User: What surface does this binder cover? The target is an archaeal MazG nucleotide pyrophosphohydrolase domain protein.

Target: MELERFQQEMAKRFAEFDRESGPFFLMTVLTAELGELAEAVKNDDPTGVSEELADLIFTAVSIANIYGINLSKALSEKYLDRNIKEISNEWKEPYLGKRAERL

Starting 92-residue minibinder: MSIREKFEELLEELREAAKKMPDPHIRLKLAQVIKVIDYLGKNGSIEDVIEMLRHRISVFKKMPEEPFKEGARLLEKFLKKLEELEEEEEEQ

Folding the sequences together gives this model.
Amino acid sequence: MELERFQQEMAKRFAEFDRESGPFFLMTVLTAELGELAEAVKNDDPTGVSEELADLIFTAVSIANIYGINLSKALSEKYLDRNIKEISNEWKEPYLGKRAERL
Amino acid sequence: MSIREKFEELLEELREAAKKMPDPHIRLKLAQVIKVIDYLGKNGSIEDVIEMLRHRISVFKKMPEEPFKEGARLLEKFLKKLEELEEEEEEQ
Repeated sequence: MELERFQQEMAKRFAEFDRESGPFFLMTVLTAELGELAEAVKNDDPTGVSEELADLIFTAVSIANIYGINLSKALSEKYLDRNIKEISNEWKEPYLGKRAERL
Repeated sequence: MSIREKFEELLEELREAAKKMPDPHIRLKLAQVIKVIDYLGKNGSIEDVIEMLRHRISVFKKMPEEPFKEGARLLEKFLKKLEELEEEEEEQ
């Protein structure tokens, strides 16, 4: 997956430095980047939005590498497999009416 | 110039110097430090920035590669200017 390869390349380049930094500094970076994204959105600046989204993901990847987290796996487990199954179960349980089931 | 205006001028000087660093990896990590400097300057104090910078400089110096040591030296120059600015504020 392209995200997994990007994450591996960032670990190769920065993992030692980021582990020495620790996650707290990177959380502060992430907070600053969120503020910059908010400003780009406020100003209707698509170039700025694109740049700040990339910065946020880069910083999130750095944090994931400190904890040894595979982001592709985490995203798949949380949003592609579990959420679909949970939605299906909830729809079956409520028995809202025969019409809802015919969709 | 107000203390805030002097801080912003120093920060712009740091941004320009960081962009001129030849190593692209160090430019990325200096950019992260600069974002935190700006954030703490707006939401905290010059003292908060100074404390953070002392730790960042230590981290850069621990790396064996010359570009990180070069980055540490750039951050040290900025830190000294902030310490002078803080002293001016106390004398005022």

Advisor: It covers a helical surface where the target's F14, F17, F25 and F58 lie among charged residues, including R13, D18, E33 and D55. All structures and outcomes here are computed, with no experimental confirmation. Each candidate is compared with the reference, the best design so far.

User: Binder K29, in helix 2, lies against target F14 and F17 and forms a salt bridge with D18. I only want substitutions that improve binding. Does K29E qualify?

Advisor: It doesn't; predicted binding goes down. The glutamate keeps F17 but loses F14, and probably repels the similarly charged D18.

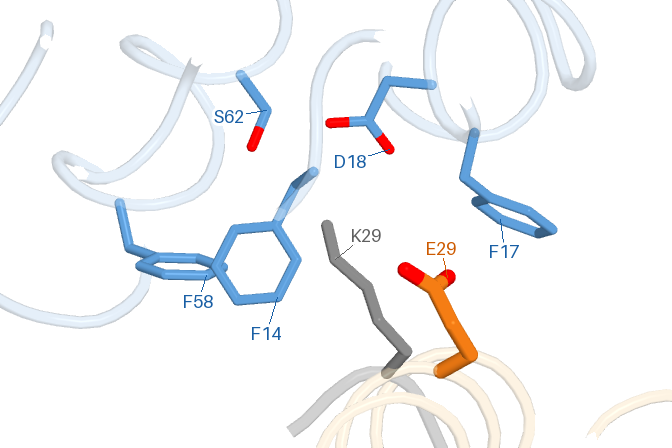
K29E beside target F14, F17 and D18, with the old side chain gray, the new one orange and target residues blue. Here and below, any dashes link polar atoms that lie close in one sampled model; a bond that most other predictions lack is treated as absent in the text.

User: Binder K35 pairs with target E33, E36, E52 and D55; V36 touches F25, T28 and V29; and V59 touches F17, E20 and S21. Would K35F, V36L and V59T together leave binding unaffected?

Advisor: No, predicted binding drops sharply. The candidate cannot be placed reliably, so its contacts are unknown. Removing a positive charge from an acidic cluster may hurt, but no substitution is isolated.

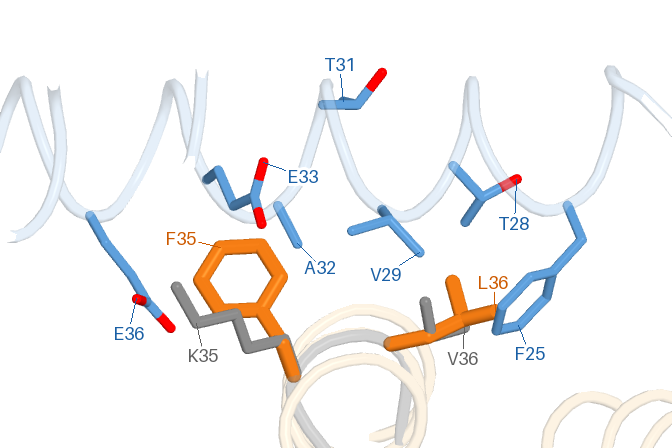
K35F and V36L laid onto the reference's pose, near target F25, V29, E33 and E36.

User: Binder R56, in helix 3, hydrogen-bonds to target S21 and touches F25. Could R56M cost some grip?

Advisor: No, the modelled grip tightens. Methionine contacts target F17 as well as S21 and F25, and a flexible, nonpolar chain probably suits these rings better than a charged one. R56M enters the reference.

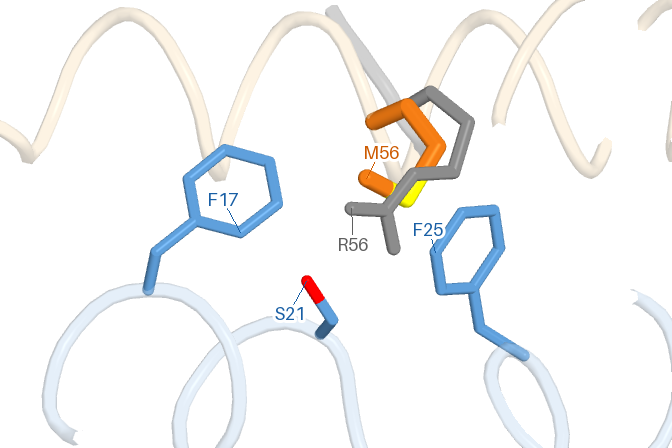
R56M with target F17, S21 and F25.

User: Binder H25, in helix 2, rests against target R13 and F14. What's the verdict on H25D?

Advisor: Favorable: stronger predicted binding. Aspartate keeps F14 and forms a salt bridge with R13, the likely source of the gain. H25D is carried forward too.

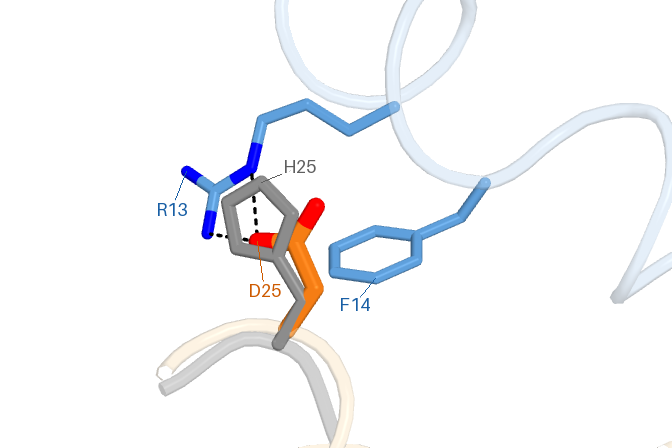
H25D with target R13 and F14.

User: Besides that D25 bridge, binder Q32 touches target V29 and K62 pairs with E20. Do D25I, Q32K and K62R qualify as an improvement?

Advisor: They don't; computed binding falls. Binder K32 gains bridges to target E33 and D55, and R62 keeps E20, but I25 cannot pair with R13. That loss may outweigh the gains, though the effects cannot be separated.

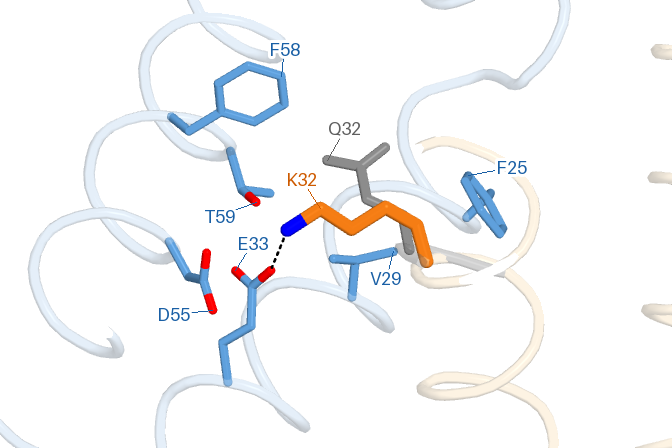
Q32K near target V29, E33, D55 and F58.

User: Binder D25 and K29 pair with target R13 and D18, while H55 hydrogen-bonds to the S21 backbone. Is it true that D25Q, K29A and H55Q would leave binding unaffected?

Advisor: No, it is predicted to fall steeply. Binder Q25 bonds to the target's R13 backbone, A29 retains only F17, and Q55 just grazes S21. Losing both salt bridges at once is a plausible cause.

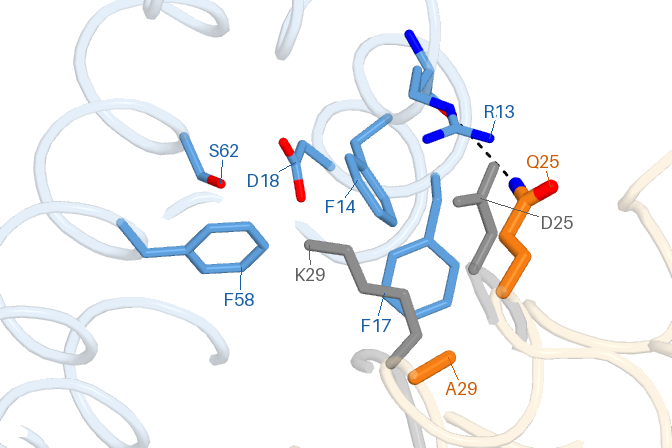
K29A and D25Q near target R13, F14, F17 and D18.

User: Binder Y39, in helix 2, covers target T28, T31 and A32. Could Y39L loosen the grip?

Advisor: No, the predicted grip stays about the same. Leucine loses T28 but keeps T31 and A32, suggesting the aromatic ring is dispensable. The reference keeps tyrosine.

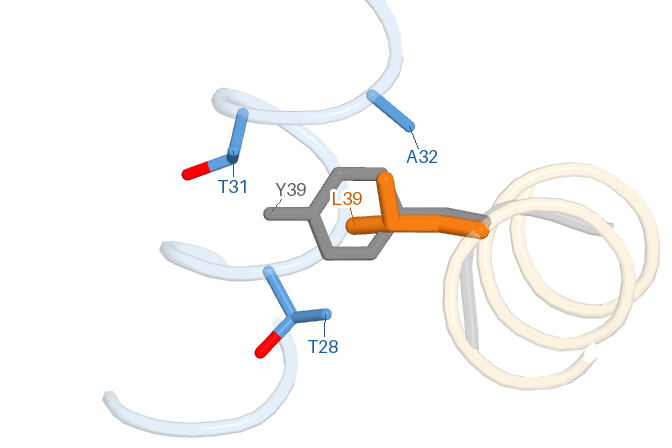
Y39L with target T28, T31 and A32.

User: Binder D23 sits in a loop, with no lasting target contact. What's the verdict on D23N?

Advisor: Indifferent: no real change in computed binding. Asparagine finds no steady partner either, so this charge probably matters little. D23 stays.

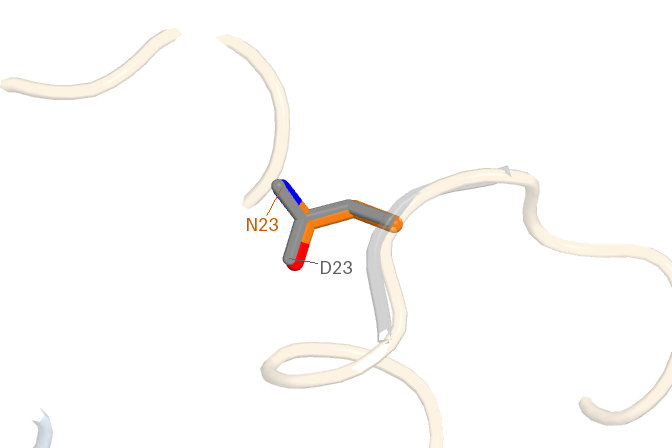
D23N, with no target residue close enough to be drawn.

User: Binder K35 reaches from helix 2 to target E33, E36, E52 and D55. Does K35P qualify as a gain?

Advisor: It doesn't; predicted binding declines. Proline only brushes target A32 and E36, and the lysine's salt bridges vanish. It may also distort the helix, so charge need not be the whole explanation.

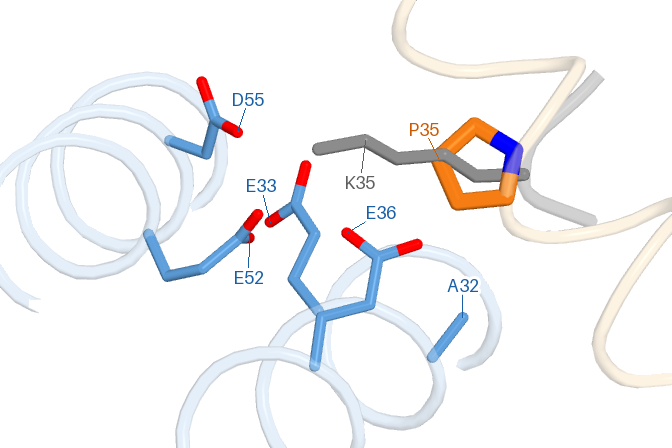
K35P near target A32, E33, E36, E52 and D55.

User: Binder V36 touches target F25, T28 and V29. M63, in a loop, touches E16, F17 and E20, and F68, in helix 4, touches F17. Would V36A, M63Y and F68H leave binding unaffected?

Advisor: No, predicted binding rises. Binder A36 keeps target F25 and T28, H68 keeps F17, and Y63 lies against E16 and F17, hydrogen-bonding to the latter's backbone. Binder L40 now reaches target T28, although K35 loses E52. The smaller alanine may let the helix settle, or the new ring may cover F17 better, but neither is isolated. All three join the reference.

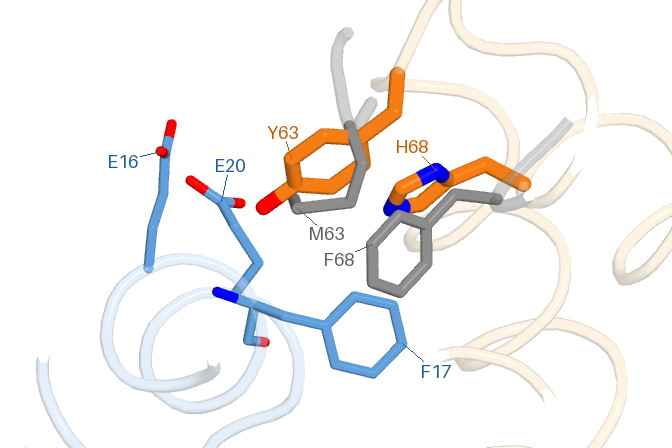
M63Y and F68H near target E16, F17 and E20.

User: Given that bond from binder Y63 to the target's F17 backbone, could Y63F cost some grip?

Advisor: No, the modelled grip is essentially unchanged. Phenylalanine lacks the bond but contacts target E16, F17 and E20, so the hydroxyl appears optional. Y63 remains.

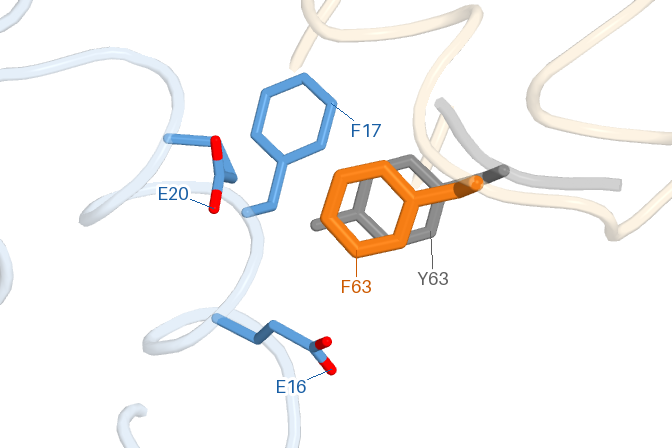
Y63F with target E16, F17 and E20.

User: Binder V33 touches target F25, while F60 and Y63 both meet F17. What's the verdict on V33Y, F60W and Y63H?

Advisor: Unfavorable: much weaker predicted binding. All three new rings touch target F17, and H63 hydrogen-bonds to E20, but binder M56 loses F17 and K62 loses its bridge to E20. Crowding may displace useful neighbors, though no single substitution can be blamed.

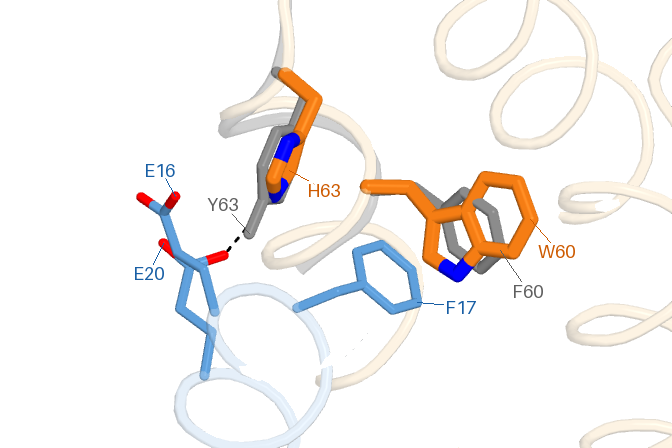
Y63H and F60W near target E16, F17 and E20.

User: Binder L28 touches target F58, V33 touches F25, and M52 touches F24 and F25. Do L28M, V33F and M52L qualify as an improvement?

Advisor: They don't; computed binding goes far down. Those contacts all persist, and M28 adds target F14, so they don't explain the fall. This candidate and the previous one both put a ring at binder position 33, which suggests limited room without proving it.

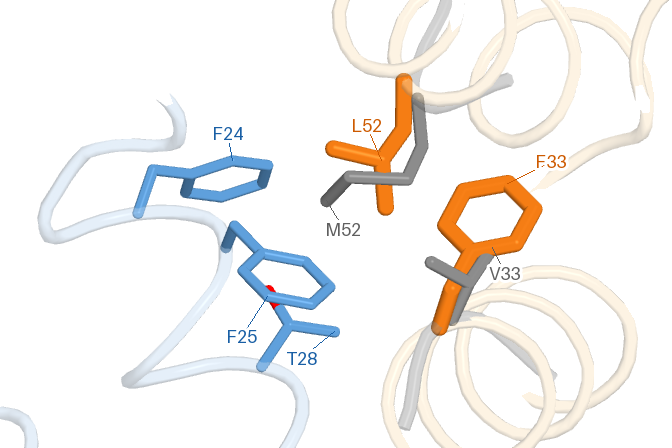
M52L and V33F near target F24, F25 and T28.

User: Binder L40, in helix 2, rests on target T28. Is binding unaffected by L40F?

Advisor: No, it is expected to drop. Phenylalanine still touches T28, but binder M52 loses target F24, perhaps because the larger ring nudges it aside.

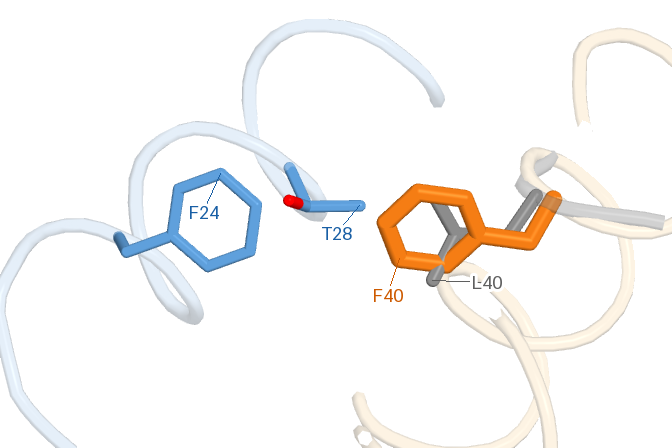
L40F with target F24 and T28.

User: Binder K29 still touches target F14 and F17 and pairs with D18. Could K29Q cost some grip?

Advisor: Yes, the predicted grip loosens. Glutamine keeps only F17. Since a neutral residue also does worse, repulsion is probably not all that ails K29E: lysine's salt bridge and its reach to F14 seem valuable in themselves.

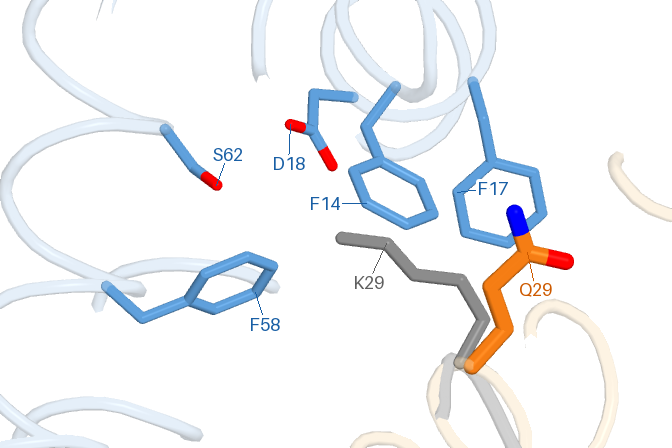
K29Q near target F14, F17 and D18.

User: Binder V33, in helix 2, touches target F25. What's the verdict on V33I?

Advisor: Indifferent: predicted binding hardly moves. Isoleucine makes the same contact, so an extra methyl group seems to fit without adding anything. V33 stays.

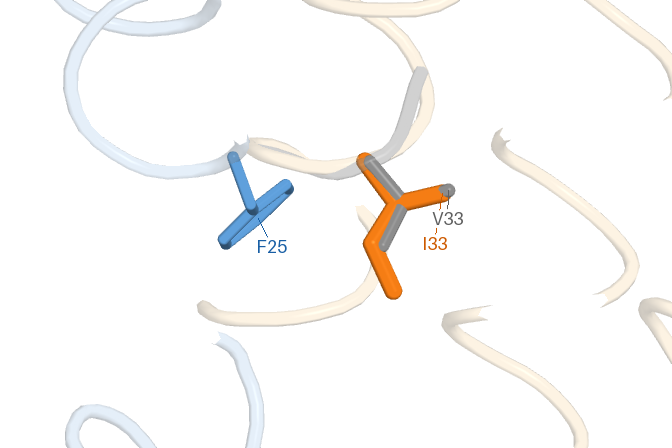
V33I with target F25.

User: Which design is best overall, and what does this target want?

Advisor: The best carries H25D, V36A, R56M, M63Y and F68H. It is predicted to bind far better than the start, with a confidently modelled interface.

Final design: MSIREKFEELLEELREAAKKMPDPDIRLKLAQVIKAIDYLGKNGSIEDVIEMLRHMISVFKKYPEEPHKEGARLLEKFLKKLEELEEEEEEQ

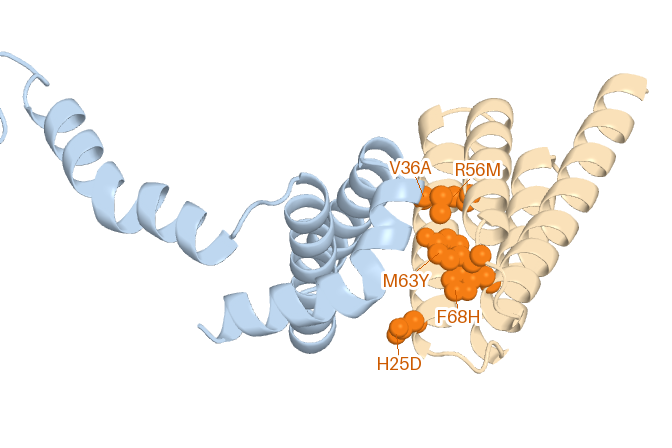
The final complex, with the target pale blue, the binder pale orange and side chains that differ from the start as orange spheres.

The predictions favor nonpolar cover for target F17 and F25, flanked by matched charges. On the binder, that means methionine at 56 spanning both rings, valine or isoleucine at 33, and tyrosine or phenylalanine at 63. A36 and H68 are supported only in combination with Y63, and position 39 accepts tyrosine or leucine.

For charge, they favor binder D25 facing target R13, K29 facing D18, and K35 facing the acidic cluster of E33, E36 and D55. They disfavor giving up those pairs, putting proline at binder position 35 or phenylalanine at 40 and, less certainly, crowding large rings against the target's F17 and F25.